Side-chain swaps in an antibody Fv modelled against a Nitrospiraceae nucleotidyltransferase domain protein

Target sequence: MGIARMQTNQVVGQNVLSLVEQKVRELARTILASESYVKIFVFGSQATGRSVTRSDIDLGIDVGHPIAPEDLAAIREALDGLPILQRVDVVDFSSVDETFKAVALQKIKNVYERQAA

Starting Fv: VH: EVQLVESGGGLVQPGGSLRLSCAASGFTFSDNEMNWVRQAPGKGLEWVGEIGGKYGGGTTHYAESVKGRFTISRDDSKNSLYLQMNSLKTEDTAVYYCARLIPIPIPNESEDAYKSPWGQGTTVTVSS VL: DIVMTQTPLSLSVTPGQPASISCKSSQSLLDYLDDLLLNWVLQKPGQSPQRLIYEASNRDSGVPDRFSGSGSGTDFTLKISRVEAEDVGVYYCMQPLEGYTFGQGTKLEIK

Predicted structure:
Amino acid sequence: MGIARMQTNQVVGQNVLSLVEQKVRELARTILASESYVKIFVFGSQATGRSVTRSDIDLGIDVGHPIAPEDLAAIREALDGLPILQRVDVVDFSSVDETFKAVALQKIKNVYERQAA
Amino acid sequence: EVQLVESGGGLVQPGGSLRLSCAASGFTFSDNEMNWVRQAPGKGLEWVGEIGGKYGGGTTHYAESVKGRFTISRDDSKNSLYLQMNSLKTEDTAVYYCARLIPIPIPNESEDAYKSPWGQGTTVTVSS
Amino acid sequence: DIVMTQTPLSLSVTPGQPASISCKSSQSLLDYLDDLLLNWVLQKPGQSPQRLIYEASNRDSGVPDRFSGSGSGTDFTLKISRVEAEDVGVYYCMQPLEGYTFGQGTKLEIK
Repeated sequence: MGIARMQTNQVVGQNVLSLVEQKVRELARTILASESYVKIFVFGSQATGRSVTRSDIDLGIDVGHPIAPEDLAAIREALDGLPILQRVDVVDFSSVDETFKAVALQKIKNVYERQAA
Repeated sequence: EVQLVESGGGLVQPGGSLRLSCAASGFTFSDNEMNWVRQAPGKGLEWVGEIGGKYGGGTTHYAESVKGRFTISRDDSKNSLYLQMNSLKTEDTAVYYCARLIPIPIPNESEDAYKSPWGQGTTVTVSS
Repeated sequence: DIVMTQTPLSLSVTPGQPASISCKSSQSLLDYLDDLLLNWVLQKPGQSPQRLIYEASNRDSGVPDRFSGSGSGTDFTLKISRVEAEDVGVYYCMQPLEGYTFGQGTKLEIK
């Protein structure tokens, strides 16, 4: 019997993006809790010259400086743990060049923002 | 202007191998995903696969019909795209195009950049 | 893989008359930025394919306003309000959301 890839019963409402957004808000308050500036957003694959799979979600994170490697790995692992079929590709926007930023930032969907007072 | 020139096509027997090349000019090759598309005689267009640019990590994806038999590679220093075709079948007979498939116009780029013409193609015939 | 199904596969149209081509996808082409990722591509005789319509309804630069695209989710339509001789060729719908998949093509000819 070919069982369709099941999204588990934990996926209420069937909105993949809302699950990612909920997890991102949690991660911003935990892994990135010490950062005074946090901006997290979904951006379009045209910035990467098309990502490997365009159905994946391209997530940008900007904390004003390079994210510590252990924190970035933890964020990726938490997002890989979501009960969804899509991968979430995480990009540290402090680590990409200005041409990449210019293209990516033309069309974004903000998910989370925290600014220093 | 964007130019894409395919080469390396020819006649090959079933089970054989062939390597296609595509020379690119008129755009920053290393920034761009590149694609192979084929058209069998009297048939429609069929996407073969893609290879990402530098921000896409150079990763590849293939249509199911060629997965495991075809390999896409690129040499950014030569502005060149390659298609290695192994275990060829008669149904692989087609004109092969390299293409910079741009799904939407890129802001501040010229019409030639967005519309990105395909090459003229190179013909592969797989026949016993 | 996303399957793209076009109808009809062939059209023969008297010049000046309208034409309509349907494309259906096996899954939604809406991306996470709420854009419909469906393109229409024309291959004129002896020429390379060229993009006409992007994101379901936007005409590329230089495409005459007699071409219009529409649709939602999985159902898309290309309309030509008045077919002209230079419109002959094969029209493909194509999705760029997950790899690239072309429809079978619709051959447009003049009666």

The target was a polymerase beta nucleotidyltransferase domain-containing protein from Nitrospiraceae. All structures and outcomes described here were computed, and none was measured at the bench. Numbering is sequential along each chain; binder residues carry the prefix VH or VL, and unprefixed residues belong to the target.

The site centred on two stretches, V42 to I57 and D97 to K109, made up mostly of loop and helix. In the starting model, VH Y55 lay against D97 and F100, VH G56 met the backbone of T48, and VH P107 touched Q106. VL Y32 and VL L33 rested on partly hydrophobic surfaces, and VL D35 formed a salt bridge with K107. Each variant was built on and compared with the best design so far, termed the template.

1. VL Y32H + VL E98Q underperformed the starting template in silico. The tyrosine had rested on L17, S55 and I57, whereas the glutamate only grazed R54 and S55. The variant could not be placed reliably. A smaller, more polar ring may have covered that patch poorly, but neither swap was tested alone.

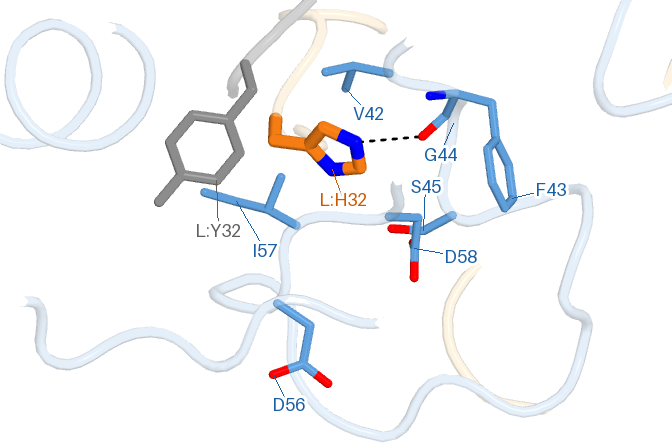
VL Y32H near V42 to S45 and D56 to D58, with the old side chain in gray, the new in orange and target residues in blue. The close-ups each come from a single predicted structure, whose polar contacts are dashed; the discussion ignores those that don't recur across predictions.

2. With VL L33Y + VL L97Y, predicted affinity fell. VL L33 had nestled among F43, K107, I108 and K109, while VL L97 brushed R50 and S55. No dependable complex emerged, so crowding by either ring remained a conjecture.

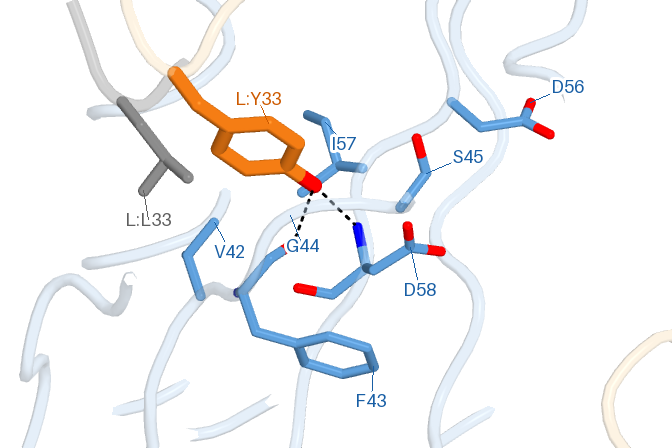
VL L33Y near V42 to S45 and D56 to D58.

3. VH G56V + VL L97Y was predicted to be harmful. The glycine had made a backbone hydrogen bond with T48, and the new contacts were uncertain. Branched valine tolerates fewer backbone conformations and may have disturbed that bond, although the tyrosine could also have been responsible.

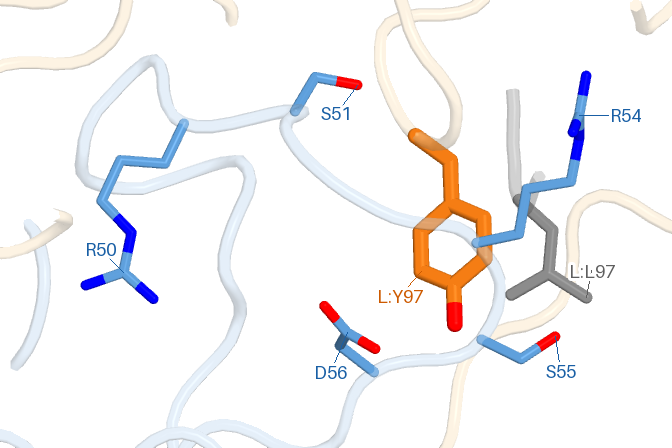
VL L97Y with R50, S51 and R54 to D56.

4. VH G56R + VL G99R was expected to reduce affinity. The first swap again replaced the partner of T48, while VL G99 had lacked any stable contact. The model settled on no trustworthy arrangement; two long cations may have suited a site bearing R50 and R54 poorly.

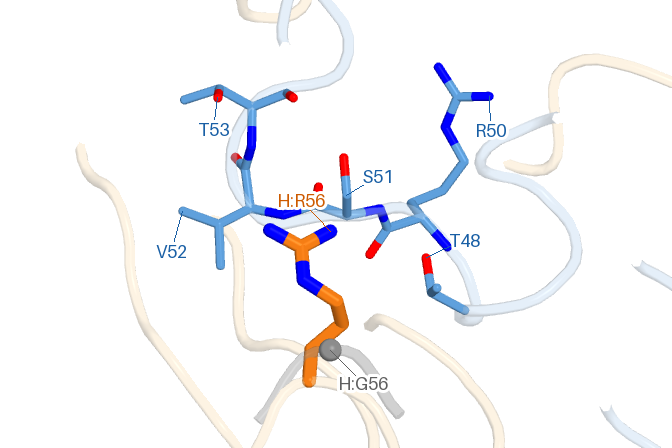
VH G56R, laid onto the template's pose, near T48 and R50 to T53.

5. VL L33T + VL D34S lowered predicted affinity. Only the leucine had been in steady contact, and the variant's placement was doubtful. Threonine plausibly offered too little nonpolar surface to F43 and I108, though the lost negative charge may also have mattered.

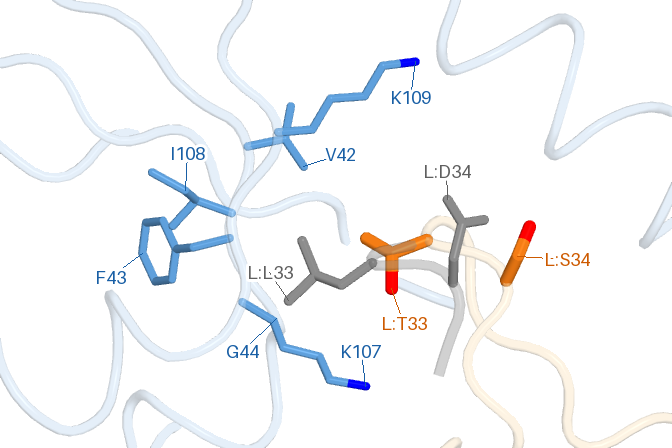
VL L33T + VL D34S beside V42 to G44 and K107 to K109.

6. VL L97F underperformed in silico. The leucine had made only glancing contact with R50 and S55, yet this single swap left no reliable complex. The position seemed to disfavor aromatic bulk, consistent with both variants containing VL L97Y.

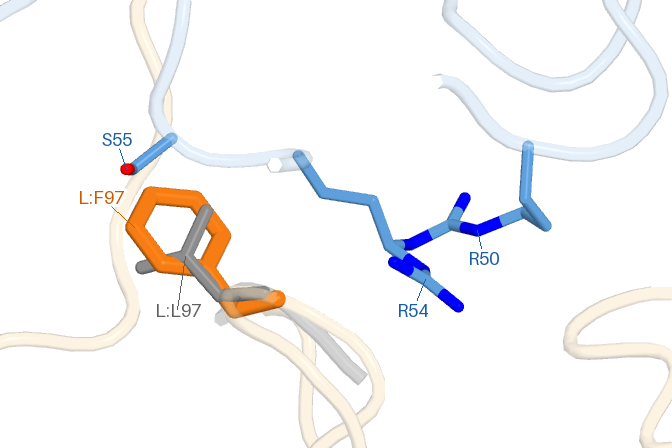
VL L97F, laid onto the template's pose, with R50, R54 and S55.

7. VL P96D + VL Y100Q was expected to enhance affinity greatly and became the template. The proline had skimmed R50, and the aspartate lightly met R54; neither residue at VL 100 engaged the target steadily. The Fv shifted, adding hydrogen bonds from VH G53 to G49 and from VL Y32 to K109, and bringing VH I106 onto T99. Attraction to R54 or a freer loop may have contributed, but the swaps were not separated.

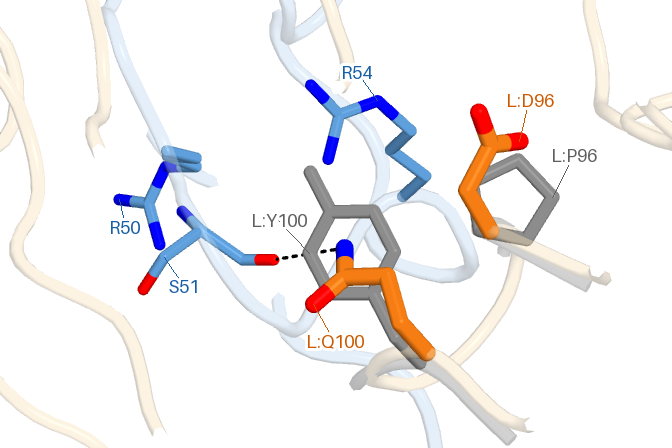
VL P96D + VL Y100Q with R50, S51 and R54.

8. After VL L33G + VL L37D, predicted affinity fell sharply. VL L33 had contacted V42, F43 and K107 to K109, with a backbone hydrogen bond to K107, and VL L37 had leaned on R54. No credible pose remained, probably reflecting lost nonpolar packing at one or both positions.

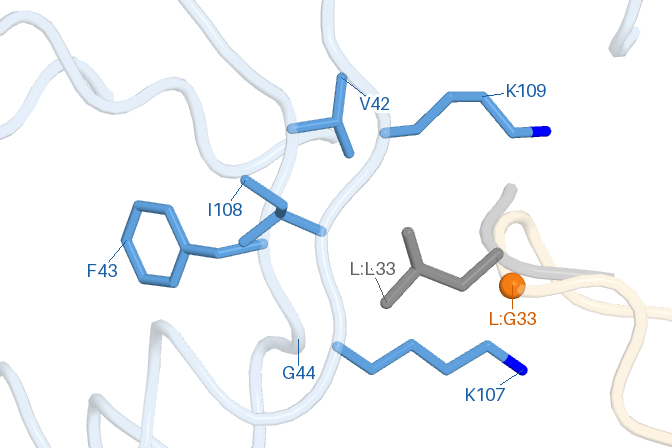
VL L33G, laid onto the template's pose, beside V42 to G44 and K107 to K109.

9. VH D31L outperformed the template in silico and was carried forward. The aspartate had grazed G49 and T99, and the leucine grazed only T99. The bond from VH G53 to G49 disappeared, as did the packing of VH E50 against S51 and VH I106 against T99. These contacts did not explain the gain.

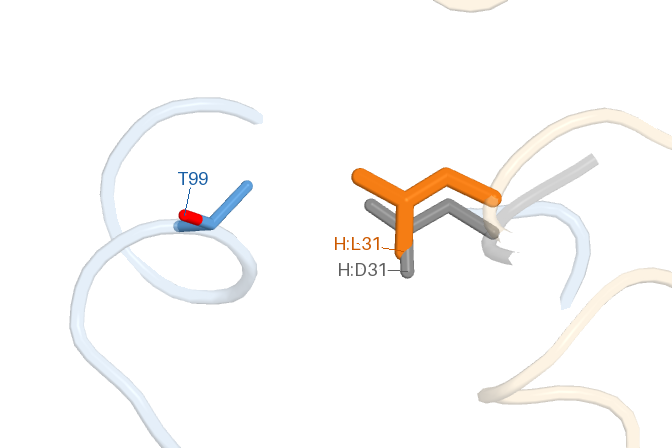
VH D31L next to T99.

10. VH Y55L was predicted to be harmful. The tyrosine had lain against D97 and F100 and hydrogen-bonded to D97; leucine instead met F100 and V103. Although VH L31 settled onto T99, the salt bridge from VH K54 to D97 was lost, suggesting that disengagement from D97 was the cost.

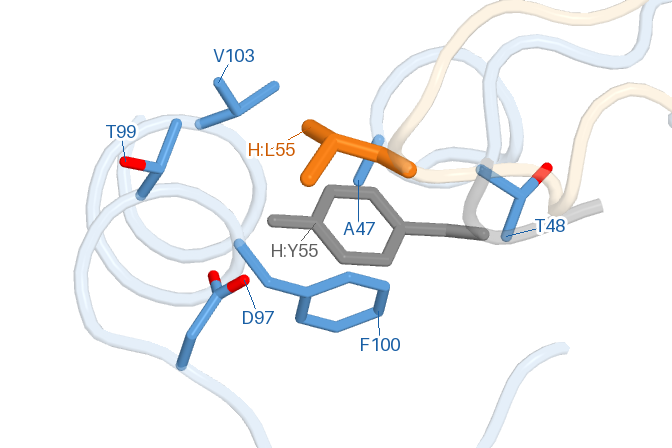
VH Y55L among T48, D97, T99, F100 and V103.

11. VH Y55F + VL E55D was predicted to be harmless, and the template was kept. Phenylalanine gave up the hydrogen bond to D97 but covered T48, D97, T99 and F100, while the shortened VL acid lost a faint contact with Q46. The tyrosine hydroxyl thus appeared dispensable.

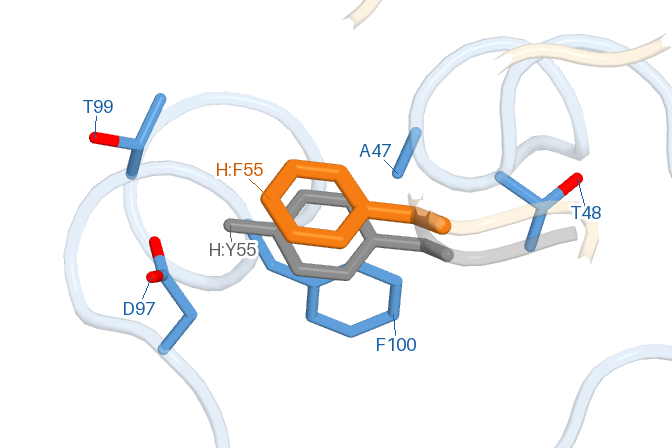
VH Y55F among A47, T48, D97, T99 and F100.

12. VL L33E + VL D34Y was expected to reduce affinity severely. In the template, the leucine sat against V42, F43, K107 and I108, and the aspartate paired with K109. The variant had no dependable pose. Placing a charge on a hydrophobic patch and removing a salt bridge were both plausible causes.

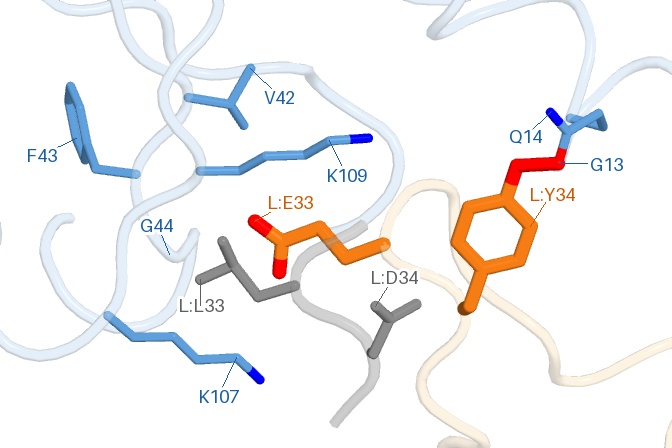
VL L33E + VL D34Y near G13, Q14, V42 to G44, K107 and K109.

13. VH Y55N left predicted affinity essentially unchanged and was not adopted. Asparagine lost the tyrosine's contacts with D97 but lay against T48 and F100. A ring therefore seemed unnecessary, and the leucine's penalty may have owed more to the broken salt bridge from VH K54.

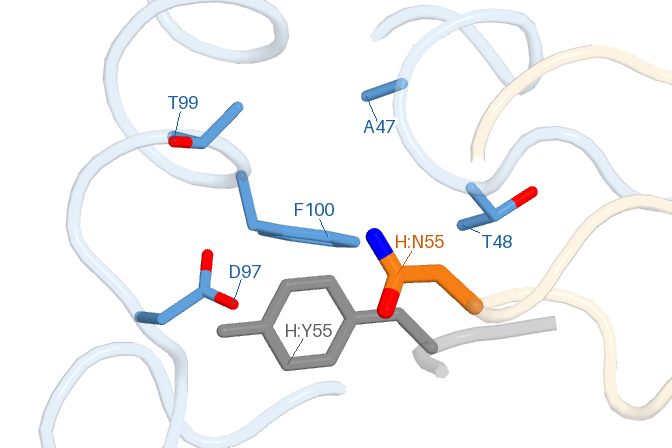
VH Y55N among A47, T48, D97, T99 and F100.

14. With VH I104M + VL Q100Y, predicted affinity rose, giving a new template. Isoleucine had touched only V103, whereas the longer, flexible methionine also reached A47, and VH P105 gained contact with V103. Unlike the glutamine, the restored tyrosine rested on S51 and hydrogen-bonded to it. Either swap could have supplied the benefit.

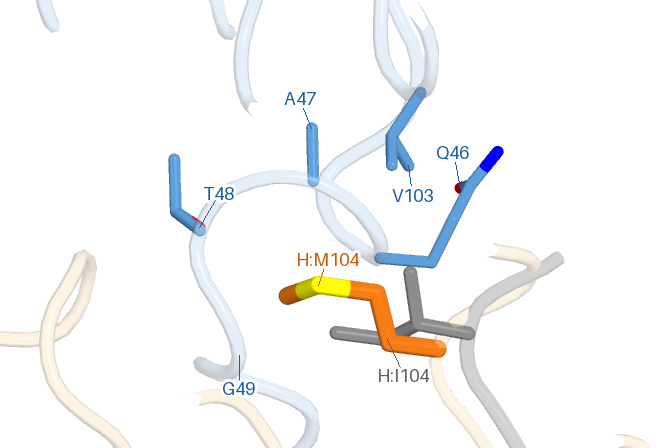
VH I104M with Q46 to G49 and V103.

15. VH I106F underperformed the template in silico. Light contacts with T99 and V103 gave way to firmer packing against T99, which VH L31 also reached. However, VH P105 no longer pressed on V103 and Q106, so the ring may have been accommodated at its neighbor's expense.

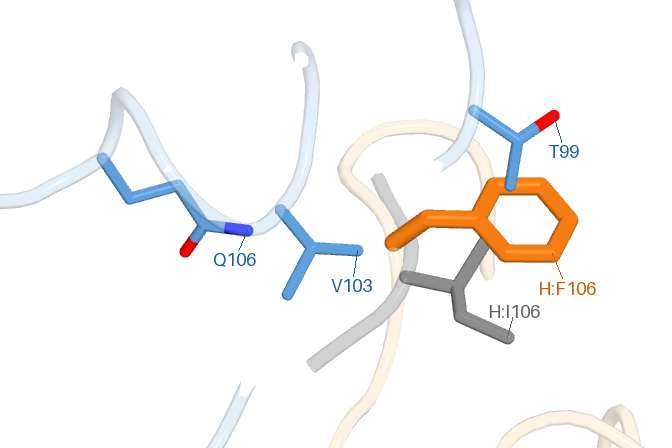
VH I106F with T99, V103 and Q106.

16. VH P105I was predicted to be harmless but offered no advantage, so the template stood. Isoleucine kept the backbone hydrogen bond to Q106 without the proline's packing against Q46, V103 and Q106, and VL Y32 lost a hydrogen bond to Q86. This tolerance cast doubt on lost proline packing as the whole explanation for variant 15.

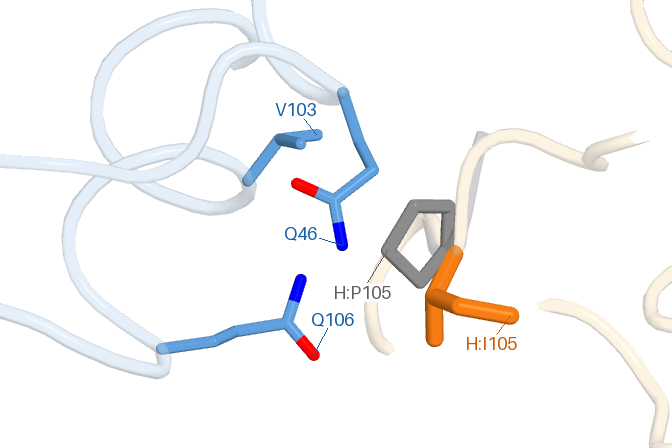
VH P105I with Q46, V103 and Q106.

17. VH G53E was predicted to be strongly harmful. Glutamate pressed on G49, which glycine had scarcely reached, while VH Y55 lost contact with T48 and VH M104 with A47. The added side chain may have wedged the VH loops away from this segment.

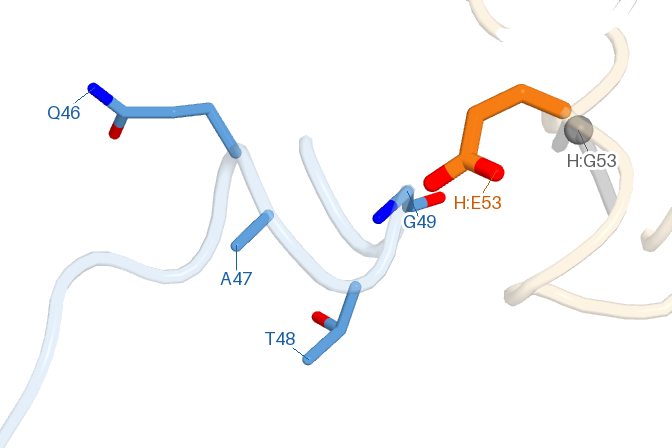
VH G53E beside Q46 to G49.

The best design overall was variant 14, which far outperformed the starting Fv in silico and had a confidently modelled interface. It carried VH D31L + VH I104M + VL P96D, with VL 100 returned to tyrosine.

Final Fv: VH: EVQLVESGGGLVQPGGSLRLSCAASGFTFSLNEMNWVRQAPGKGLEWVGEIGGKYGGGTTHYAESVKGRFTISRDDSKNSLYLQMNSLKTEDTAVYYCARLIPMPIPNESEDAYKSPWGQGTTVTVSS VL: DIVMTQTPLSLSVTPGQPASISCKSSQSLLDYLDDLLLNWVLQKPGQSPQRLIYEASNRDSGVPDRFSGSGSGTDFTLKISRVEAEDVGVYYCMQDLEGYTFGQGTKLEIK

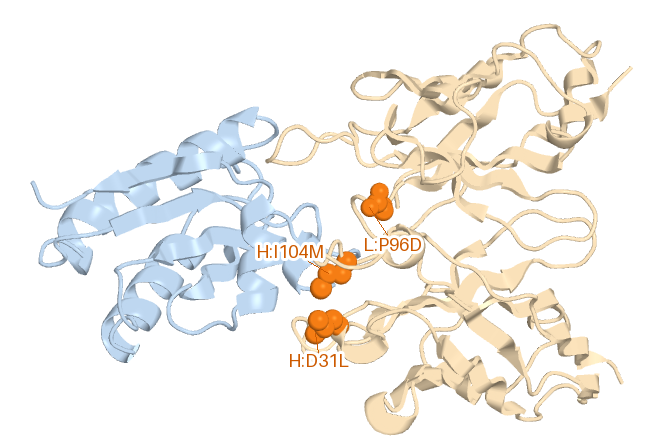
The final complex, with the target in pale blue, the binder in pale orange and side chains that differ from the start as orange spheres.

On the VL side, the predictions favored leucine at VL 33 against V42, F43 and I108, flanked by VL Y32 and by acids at VL 34 and VL 35 for K109 and K107. Every replacement of that leucine fared worse, although always alongside a second swap. The preferred model also had VL D96 in a salt bridge with R54, an aliphatic VL L97 against S55, and VL Y100 joining VH E33 and VH E50 in hydrogen bonds to S51.

On the VH side, they favored a flexible nonpolar residue at VH 104 spanning A47 and V103, leucine over aspartate at VH 31, and glycine at VH 53 and probably VH 56. The pairing of VH K54 with D97 appeared worth keeping, while VH 55 accepted tyrosine, phenylalanine or asparagine, and VH 105 proline or isoleucine. The clearest choices to avoid, as computed, were glutamate at VH 53, leucine at VH 55, and phenylalanine at VH 106 or VL 97.